# Substitutions in a minibinder against a signal transduction histidine kinase

The target is a signal transduction histidine kinase from the Bacteroidota/Chlorobiota group, possibly just one of its domains.

Target sequence: MNYVFRKARILIVEDQRIIALDLASTIRRVGHDAIGIESKGEKAIKTAEALKPDLIFMDISLAGDLDGIETAKIIKEKLKIPVIYISGNYDNSTIEKSKSAKAYGYLIKPIEDCDISTIINAVIYRFDSENC

Starting binder: GWELIKKFLKKMKKNSKDGILIIYTFRRLYDLASKEEIDDEDDIDELYEILKRLRKLKKNADDEEKKVIDEAIKKAKRLLGIQ

This is the structural model for those sequences.
């Protein structure tokens, strides 16, 4: 299949700023646009409403009142934006809970350039196919 | 320089939160070091945060780890233009 993958506008939701900055740099290096970084779920929902990203990378274990799984459920239900989870390998119980949220995919930290490029293209292709 | 840091990072445990944060700290330093110059306020602020993290990491490091961390601290200071 000769599918031409489009440049995606991507929101990052991650409370560890050094990880968020690394992810933003990786997204840009592989040809996409990191249009925002948020550290809390409630604000991430507002930013997603305002900016309407093509997809969202979401840390499963966000600190605060609204965790990453709850945040992703709200975004998927109300905004119809695909969510890719990111997590540490040390977060096994949270990974199991992420299956009930029916995310479009997940990545394990540390995240590499090829992982980012591959999953973004796959998720955009799948989402476009489902909503065309 | 970077070869010693890369070898050290291959030894880091990826199954702990602290190990993951250490990997990302060195990756951010490496990425910033690849720029032609550091004159953006956000990049400067990030380098100071990286220094803070490296100094904190050094406090509990063994002698071999301290050598790697000191090399990374030197690189961050050179990028900032400080001694």
């Amino acid at each position: 299949m000769n599918y031409v993958f489009r440049k995606a506008r991507i929101l990052i939701v991650e409370d560890q700023r050094i990880i968020a900055l690394d992810l933003a740099s990786t997204i840009r290096r592989v040809g996409h646009d990191a249009i925002g970084i948020e550290s809390k779920g409630e604000k991430a929902i507002k930013t997603a409403e305002a900016l309407k990203p093509d997809l969202i990378f979401m840390d499963i274990s966000l600190a605060g009142d609204l965790d990453g799984i709850e945040t992703a459920k709200i975004i998927k239900e109300k905004l119809k934006i695909p969510v890719i989870y990111i997590s540490g390998n040390y977060d096994n119980s949270t990974i199991e809970k992420s299956k009930s949220a029916k995310a479009y995919g997940y990545l394990i930290k540390p995240i590499e350039d090829c992982d980012i490029s591959t999953i973004i293209n796959a998720v955009i292709y799948r989402f476009d196919s489902e909503n065309c | 320089g970077w070869e010693l840091i890369k070898k050290f990072l291959k030894k880091m445990k990826k199954n702990s939160k602290d190990g993951i944060l250490i990997i990302y700290t060195f990756r951010r330093l490496y990425d910033l070091a690849s720029k032609e110059e550091i004159d953006d306020e956000d990049d400067i602020d990030e380098l100071y945060e990286i220094l803070k993290r490296l100094r904190k990491l050094k406090k509990n490091a063994d002698d071999e780890e301290k050598k790697v961390i000191d090399e990374a601290i030197k690189k961050a200071k050179r990028l900032l233009g400080i001694q």

All structures and outcomes here are computed predictions, with no experimental confirmation.

## Candidate 1: alanine in place of Lys17, tyrosine in place of Thr25, phenylalanine in place of Arg53

Problem: Binder Lys17 rests against target Tyr90, and binder Thr25 and Arg53 against target Ile18. Assume these substitutions are introduced. Is binding predicted to drop?

Solution: Yes, it is predicted to drop sharply, so the starting binder remains the current lead. No reliable bound arrangement emerges to show which substitution is responsible.

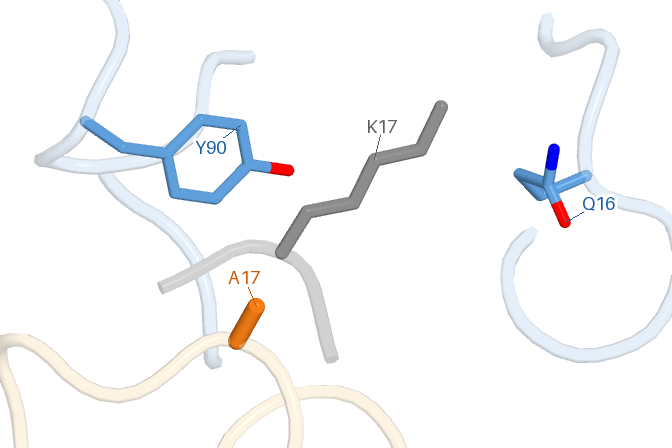
Alanine (orange) in place of Lys17 (gray), overlaid on the earlier pose near target Gln16 and Tyr90 (blue). Throughout, dashed lines are the polar contacts of just the one model drawn; the text follows the consensus of the predictions, so the two can differ.

## Candidate 2: valine in place of Ile20, methionine in place of Arg28, isoleucine in place of Glu46

Problem: In the binder, Ile20 touches target Tyr90, Lys109 and Pro110; Arg28 touches target Ile18, Leu21 and Asp22; and Glu46 touches target Leu21. Could these substitutions give a tighter hold?

Solution: No, the predicted hold stays similar, and the current lead stands. Binder Val20 loses target Pro110, while binder Ile46 picks up target Ile18 as binder Met28 releases it. Gains and losses may cancel.

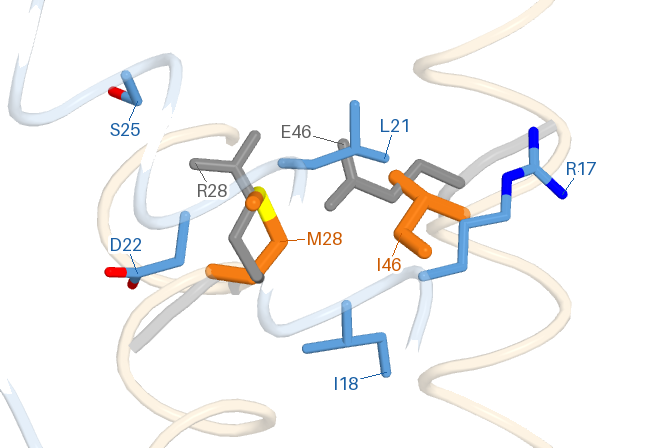
Methionine in place of Arg28 and isoleucine in place of Glu46, near target Ile18 and Leu21.

## Candidate 3: serine in place of Lys17, leucine in place of Arg27, lysine in place of Arg53

Problem: Binder Arg27 forms salt bridges with target Asp22 and Glu112 and hydrogen-bonds to the target's Ile111 backbone. Binder Lys17 and Arg53 touch target Tyr90 and Ile18, respectively. Make a call: keep, cut or indifferent?

Solution: Cut; predicted binding worsens greatly. The binder cannot be placed with confidence, plausibly because leucine's side chain makes none of arginine's polar bonds.

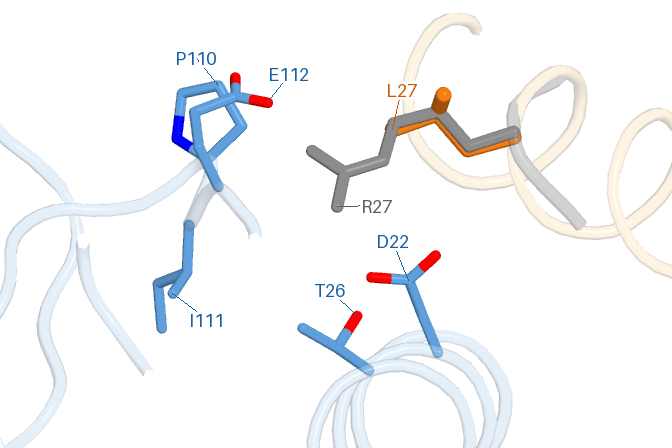
Leucine in place of Arg27, overlaid on the earlier pose near target Asp22 and Glu112.

## Candidate 4: alanine in place of Ser16, methionine in place of Ile23, lysine in place of Arg28

Problem: Binder Ser16 and Ile23 graze target Tyr90 and Pro110, respectively, while binder Arg28 lies across target Ile18, Leu21 and Asp22. Is this candidate expected to bind less or more avidly than the current lead?

Solution: Far less avidly, by prediction. Binder Ala16 and Met23 pack more closely, but Lys28 only brushes target Ile18, and binder Leu21 leaves target Gln16 and Ile19. Binder Trp2 now reaches target Pro110 through Glu112, suggesting an unfavorable rearrangement.

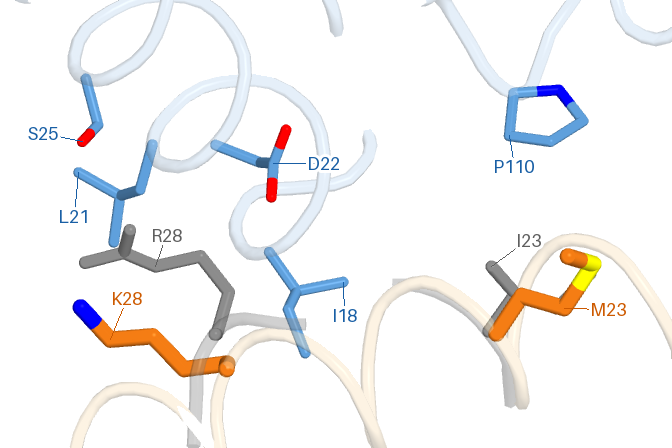
Lysine in place of Arg28 and methionine in place of Ile23, near target Asp22 and Pro110.

## Candidate 5: tyrosine in place of Lys17, isoleucine in place of Leu21, proline in place of Arg28

Problem: In the binder, Lys17 meets target Tyr90, Leu21 meets target Gln16 and Ile19, and Arg28 meets the target helix around Asp22. With these substitutions, is binding predicted to drop?

Solution: Yes, the predicted drop is large, with no dependable complex. Proline lacks a backbone amide hydrogen and probably disrupts the binder's second helix, which carries most of the interface.

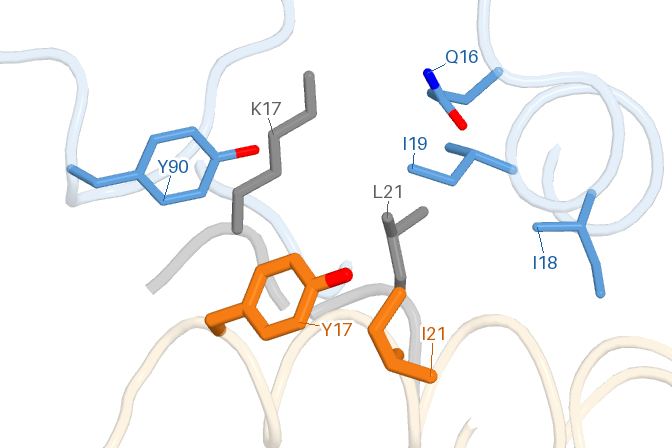
Isoleucine in place of Leu21 and tyrosine in place of Lys17, overlaid on the earlier pose near target Ile19 and Tyr90.

## Candidate 6: proline in place of Lys13, leucine in place of Glu49, serine in place of Arg53

Problem: Binder Lys13, in a loop, and Glu49, in the third helix, make no lasting target contact. Binder Arg53 touches target Ile18. Could these substitutions tighten the hold?

Solution: Yes, the predicted hold is tighter, and this becomes the current lead. Binder Leu49 packs against target Arg17 and Ile18, Ser53 only skims target Ile18, and Pro13 makes no steady contact. Binder Arg28 gains a hydrogen bond to target Ser25, though it and binder Leu21 lose some packing. Covering a nonpolar patch with leucine may explain the gain, but no substitution is isolated.

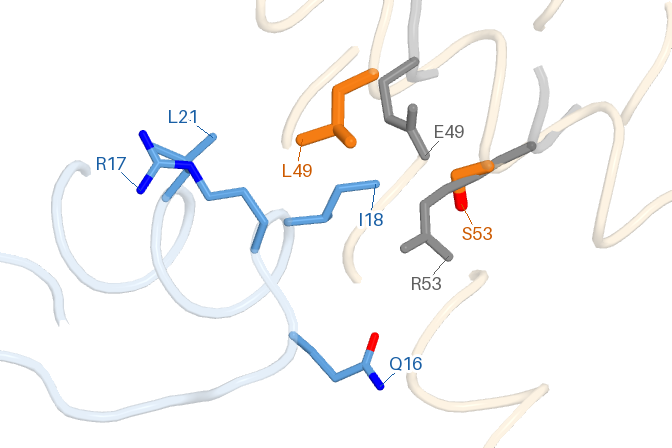
Leucine in place of Glu49 and serine in place of Arg53, near target Arg17 and Ile18.

## Candidate 7: tyrosine in place of both Leu21 and Arg28, leucine in place of Ser53

Problem: Binder Leu21 and Ser53 graze target Gln16 and Ile18, respectively. Binder Arg28 contacts target Asp22 and Ser25. Keep, cut or indifferent?

Solution: Cut; predicted binding worsens. Both tyrosines settle on target Ile18, while binder Leu49 loses its packing and Leu53 finds none. The rings may crowd the leucines out.

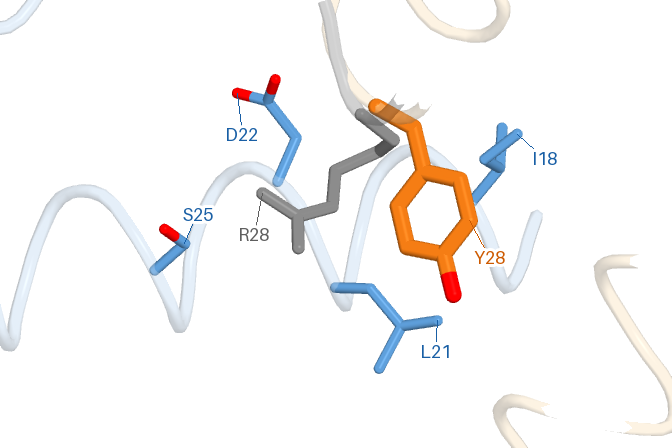
Tyrosine in place of Arg28, near target Ile18, Asp22 and Ser25.

## Candidate 8: valine in place of Ser16, lysine in place of Arg27, glutamate in place of Asp31

Problem: In the binder, Ser16 has no steady partner, Arg27 holds target Asp22, Ile111 and Glu112, and Asp31 pairs with target Arg29. Would you expect this candidate to bind less or more avidly?

Solution: Far less avidly in the prediction, which yields no trustworthy placement. Charges are preserved, so shape may matter: lysine lacks arginine's broad hydrogen-bonding head.

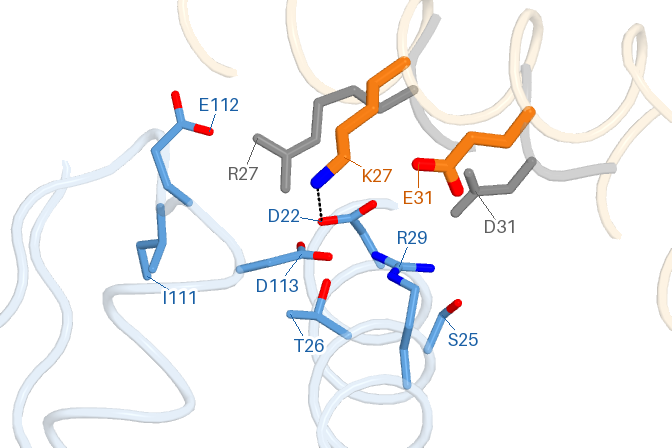
Lysine in place of Arg27 and glutamate in place of Asp31, near target Asp22 and Arg29.

## Candidate 9: valine in place of Ile20, isoleucine in place of Thr25, methionine in place of Arg28

Problem: In the binder, Ile20 touches target Lys109, Thr25 brushes target Ile18, and Arg28 contacts target Asp22 and Ser25. Assume all three change. Is binding predicted to drop?

Solution: No, it is predicted to stay about level, and the current lead stands. Binder Val20 adds target Tyr90, while binder Ile25 and Met28 cover target Ile18. Nonpolar packing may offset the lost hydrogen bond.

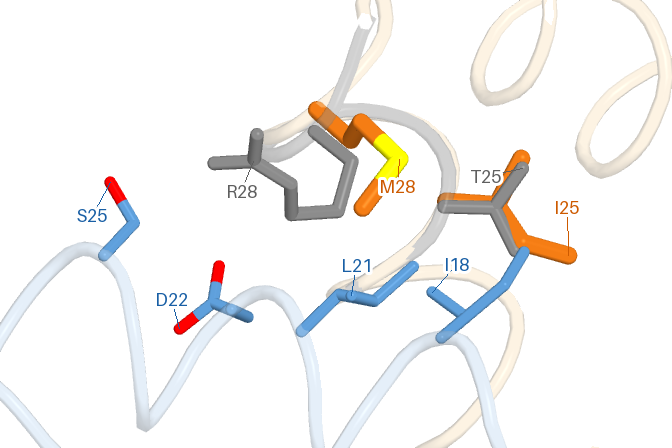
Methionine in place of Arg28 and isoleucine in place of Thr25, near target Ile18 and Leu21.

## Candidate 10: methionine in place of Arg27, glutamine in place of both Glu46 and Leu49

Problem: In the binder, Arg27 bridges target Asp22 and Glu112, Glu46 touches target Leu21, and Leu49 covers target Arg17 and Ile18. Could this candidate hold more tightly?

Solution: No, the predicted hold is much looser, with no clear docking position. Losing the salt bridges is a likely cause, perhaps compounded by polar glutamine facing target Ile18.

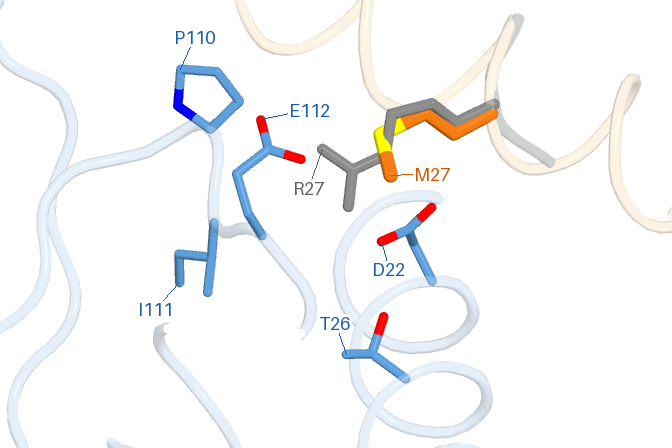
Methionine in place of Arg27, overlaid on the earlier pose near target Asp22 and Glu112.

## Candidate 11: phenylalanine in place of Ser16, asparagine in place of Asp31, leucine in place of Glu46

Problem: In the binder, Ser16 lacks a steady contact, Asp31 pairs with target Arg29, and Glu46 touches target Leu21. Your call: keep, cut or indifferent?

Solution: Cut; predicted binding falls steeply. Binder Phe16 reaches target Gly88, binder Lys14 leaves target Pro110, and binder Asn31 and Leu46 make little or no contact. The bulky ring may displace the loop, and the lost salt bridge may contribute.

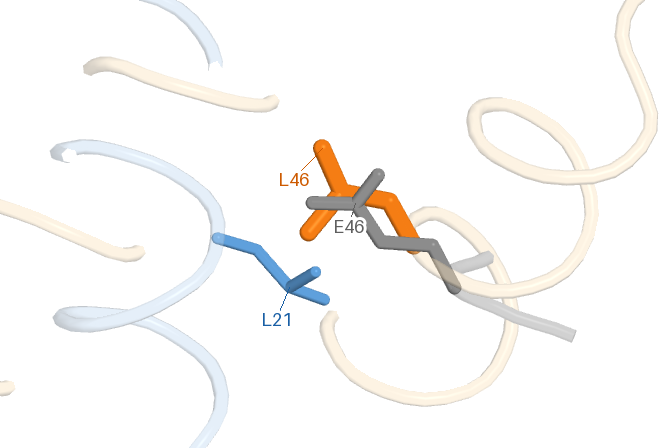
Leucine in place of Glu46, near target Leu21.

## Candidate 12: glutamine in place of Ser16, asparagine in place of Leu21, tyrosine in place of Asp31

Problem: In the binder, Ser16 has no lasting partner, Leu21 skims target Gln16, and Asp31 pairs with target Arg29. May I ask whether you expect less or more avid binding?

Solution: Predicted binding is far less avid. The modelled complex is too uncertain for contacts to explain why.

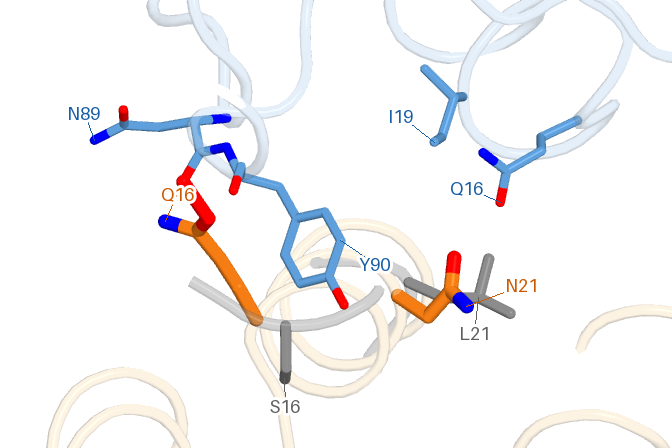
Glutamine in place of Ser16 and asparagine in place of Leu21, near target Gln16 and Tyr90.

## Candidate 13: threonine in place of Ser16, valine in place of Ile20, glutamate in place of Lys77

Problem: Of these binder residues, only Ile20 steadily touches the target, at Lys109. Suppose the substitutions are made. Is binding predicted to drop?

Solution: No, it is predicted to stay roughly level, so the current lead stands. Binder Thr16 grazes target Tyr90, binder Val20 packs against it, and binder Glu77 stays clear of the interface. These changes appear tolerated.

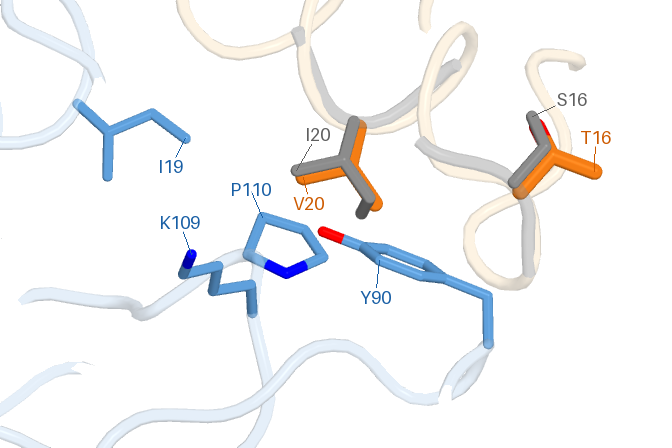
Valine in place of Ile20 and threonine in place of Ser16, near target Tyr90 and Lys109.

## Candidate 14: serine in place of Asn15, leucine in place of Ser16, threonine in place of Arg27

Problem: In the binder, Asn15 brushes target Tyr90, Ser16 has no steady partner, and Arg27 engages target Asp22, Ile111 and Glu112. Could these substitutions tighten the grip?

Solution: No, the predicted grip is far looser, and no convincing complex forms. Threonine is probably too short, as well as uncharged, to do arginine's job.

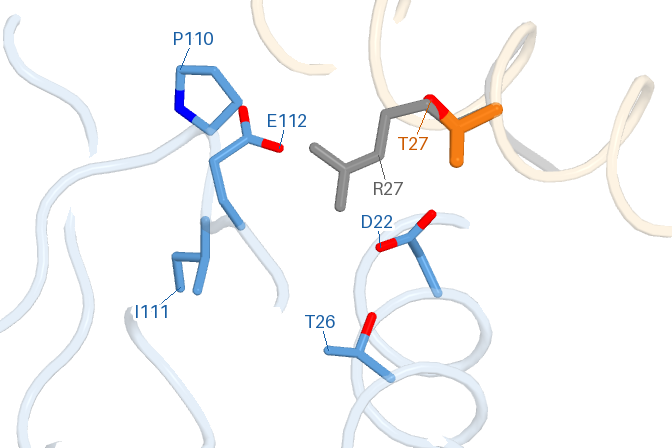
Threonine in place of Arg27, overlaid on the earlier pose near target Asp22 and Glu112.

## Candidate 15: valine in place of Ile20, tryptophan in place of Tyr24, lysine in place of Leu49

Problem: Binder Tyr24 nestles among target Ile19, Asp22, Lys109 and Pro110, hydrogen-bonding to the target's Ile111 backbone. Binder Ile20 touches target Lys109, and binder Leu49 covers target Arg17 and Ile18. Keep, cut or indifferent?

Solution: Cut; predicted binding worsens greatly, leaving the binder's position uncertain. Valine is tolerated in earlier candidates, so suspicion falls on tryptophan overfilling the site or lysine repelling target Arg17.

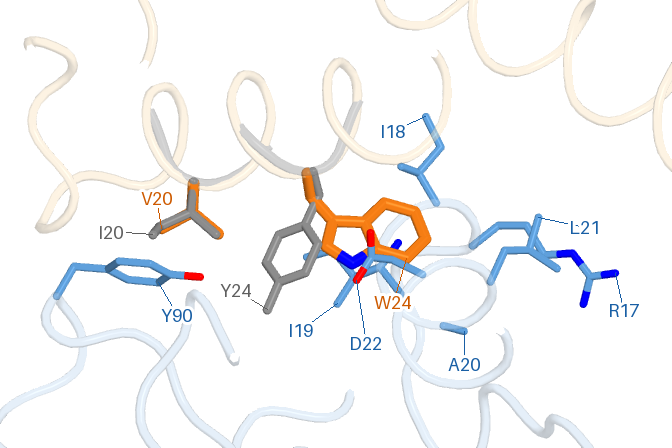
Tryptophan in place of Tyr24 and valine in place of Ile20, overlaid on the earlier pose near target Ile19 and Asp22.

## Candidate 16: arginine in place of Ile23, lysine in place of Arg27, isoleucine in place of Leu49

Problem: In the binder, Ile23 touches target Pro110, Arg27 holds target Asp22, Ile111 and Glu112, and Leu49 covers target Arg17 and Ile18. Is binding expected to be less or more avid?

Solution: Far less avid, as modelled. Binder Lys27 pairs with target Asp22 and Asp113, but loses target Glu112 and Ile111 and approaches the target's positive Arg29. Binder Arg23 hardly reaches target Pro110, while binder Ile49 preserves leucine's contacts. Charge alone seems insufficient at binder position 27.

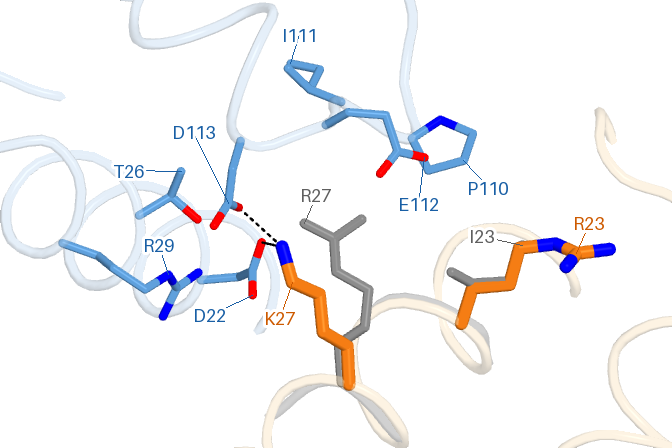
Lysine in place of Arg27 and arginine in place of Ile23, near target Asp22, Pro110 and Asp113.

## Candidate 17: threonine in place of Ser16, arginine in place of Asp31, leucine in place of Ser53

Problem: In the binder, Ser16 lacks a steady contact, Asp31 pairs with target Arg29, and Ser53 skims target Ile18. Assume these substitutions are introduced. Is binding predicted to drop?

Solution: No, it is predicted to rise, making this the current lead. Binder Arg31 and Arg28 both form salt bridges with target Asp22, and binder Leu53 and Arg28 pack against target Ile18. Binder Thr16 makes no lasting contact. Together, the gains may outweigh repulsion between binder Arg31 and target Arg29.

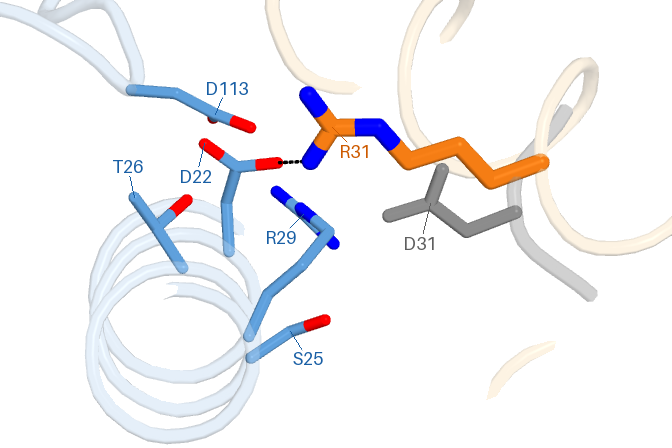
Arginine in place of Asp31, near target Asp22 and Arg29.

## What this target wants from a binder

The best predicted design is candidate 17, which differs from the start in carrying Pro13, Thr16, Arg31, Leu49 and Leu53.

Final binder: GWELIKKFLKKMPKNTKDGILIIYTFRRLYRLASKEEIDDEDDIDELYLILKLLRKLKKNADDEEKKVIDEAIKKAKRLLGIQ

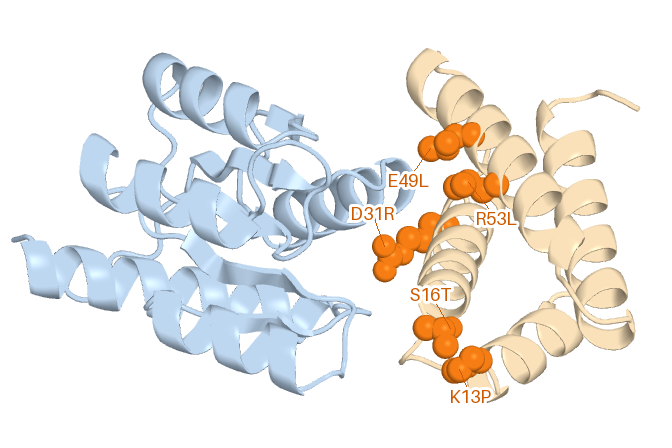
The final complex, with the target pale blue, the binder pale orange and the substituted side chains as orange spheres.

The predictions favor a binder helix that presents Arg27 to target Asp22 and Glu112, with binder Tyr24 packed alongside and both hydrogen-bonding to the target's Ile111 backbone. Every candidate replacing either fares far worse, though always with other substitutions present.

Around that core, they favor arginines at binder positions 28 and 31 facing target Asp22, and leucines at 49 and 53 covering target Ile18. Aliphatic side chains at binder positions 20 and 23 suit the target loop at Lys109 and Pro110. Valine at 20 and methionine at 28 appear tolerated.

The predictions argue most consistently against replacing binder Arg27, even with lysine. More tentatively, they disfavor proline in the binder's second helix, tyrosines at both 21 and 28, polar or charged residues at 49, and bulky ones at 16.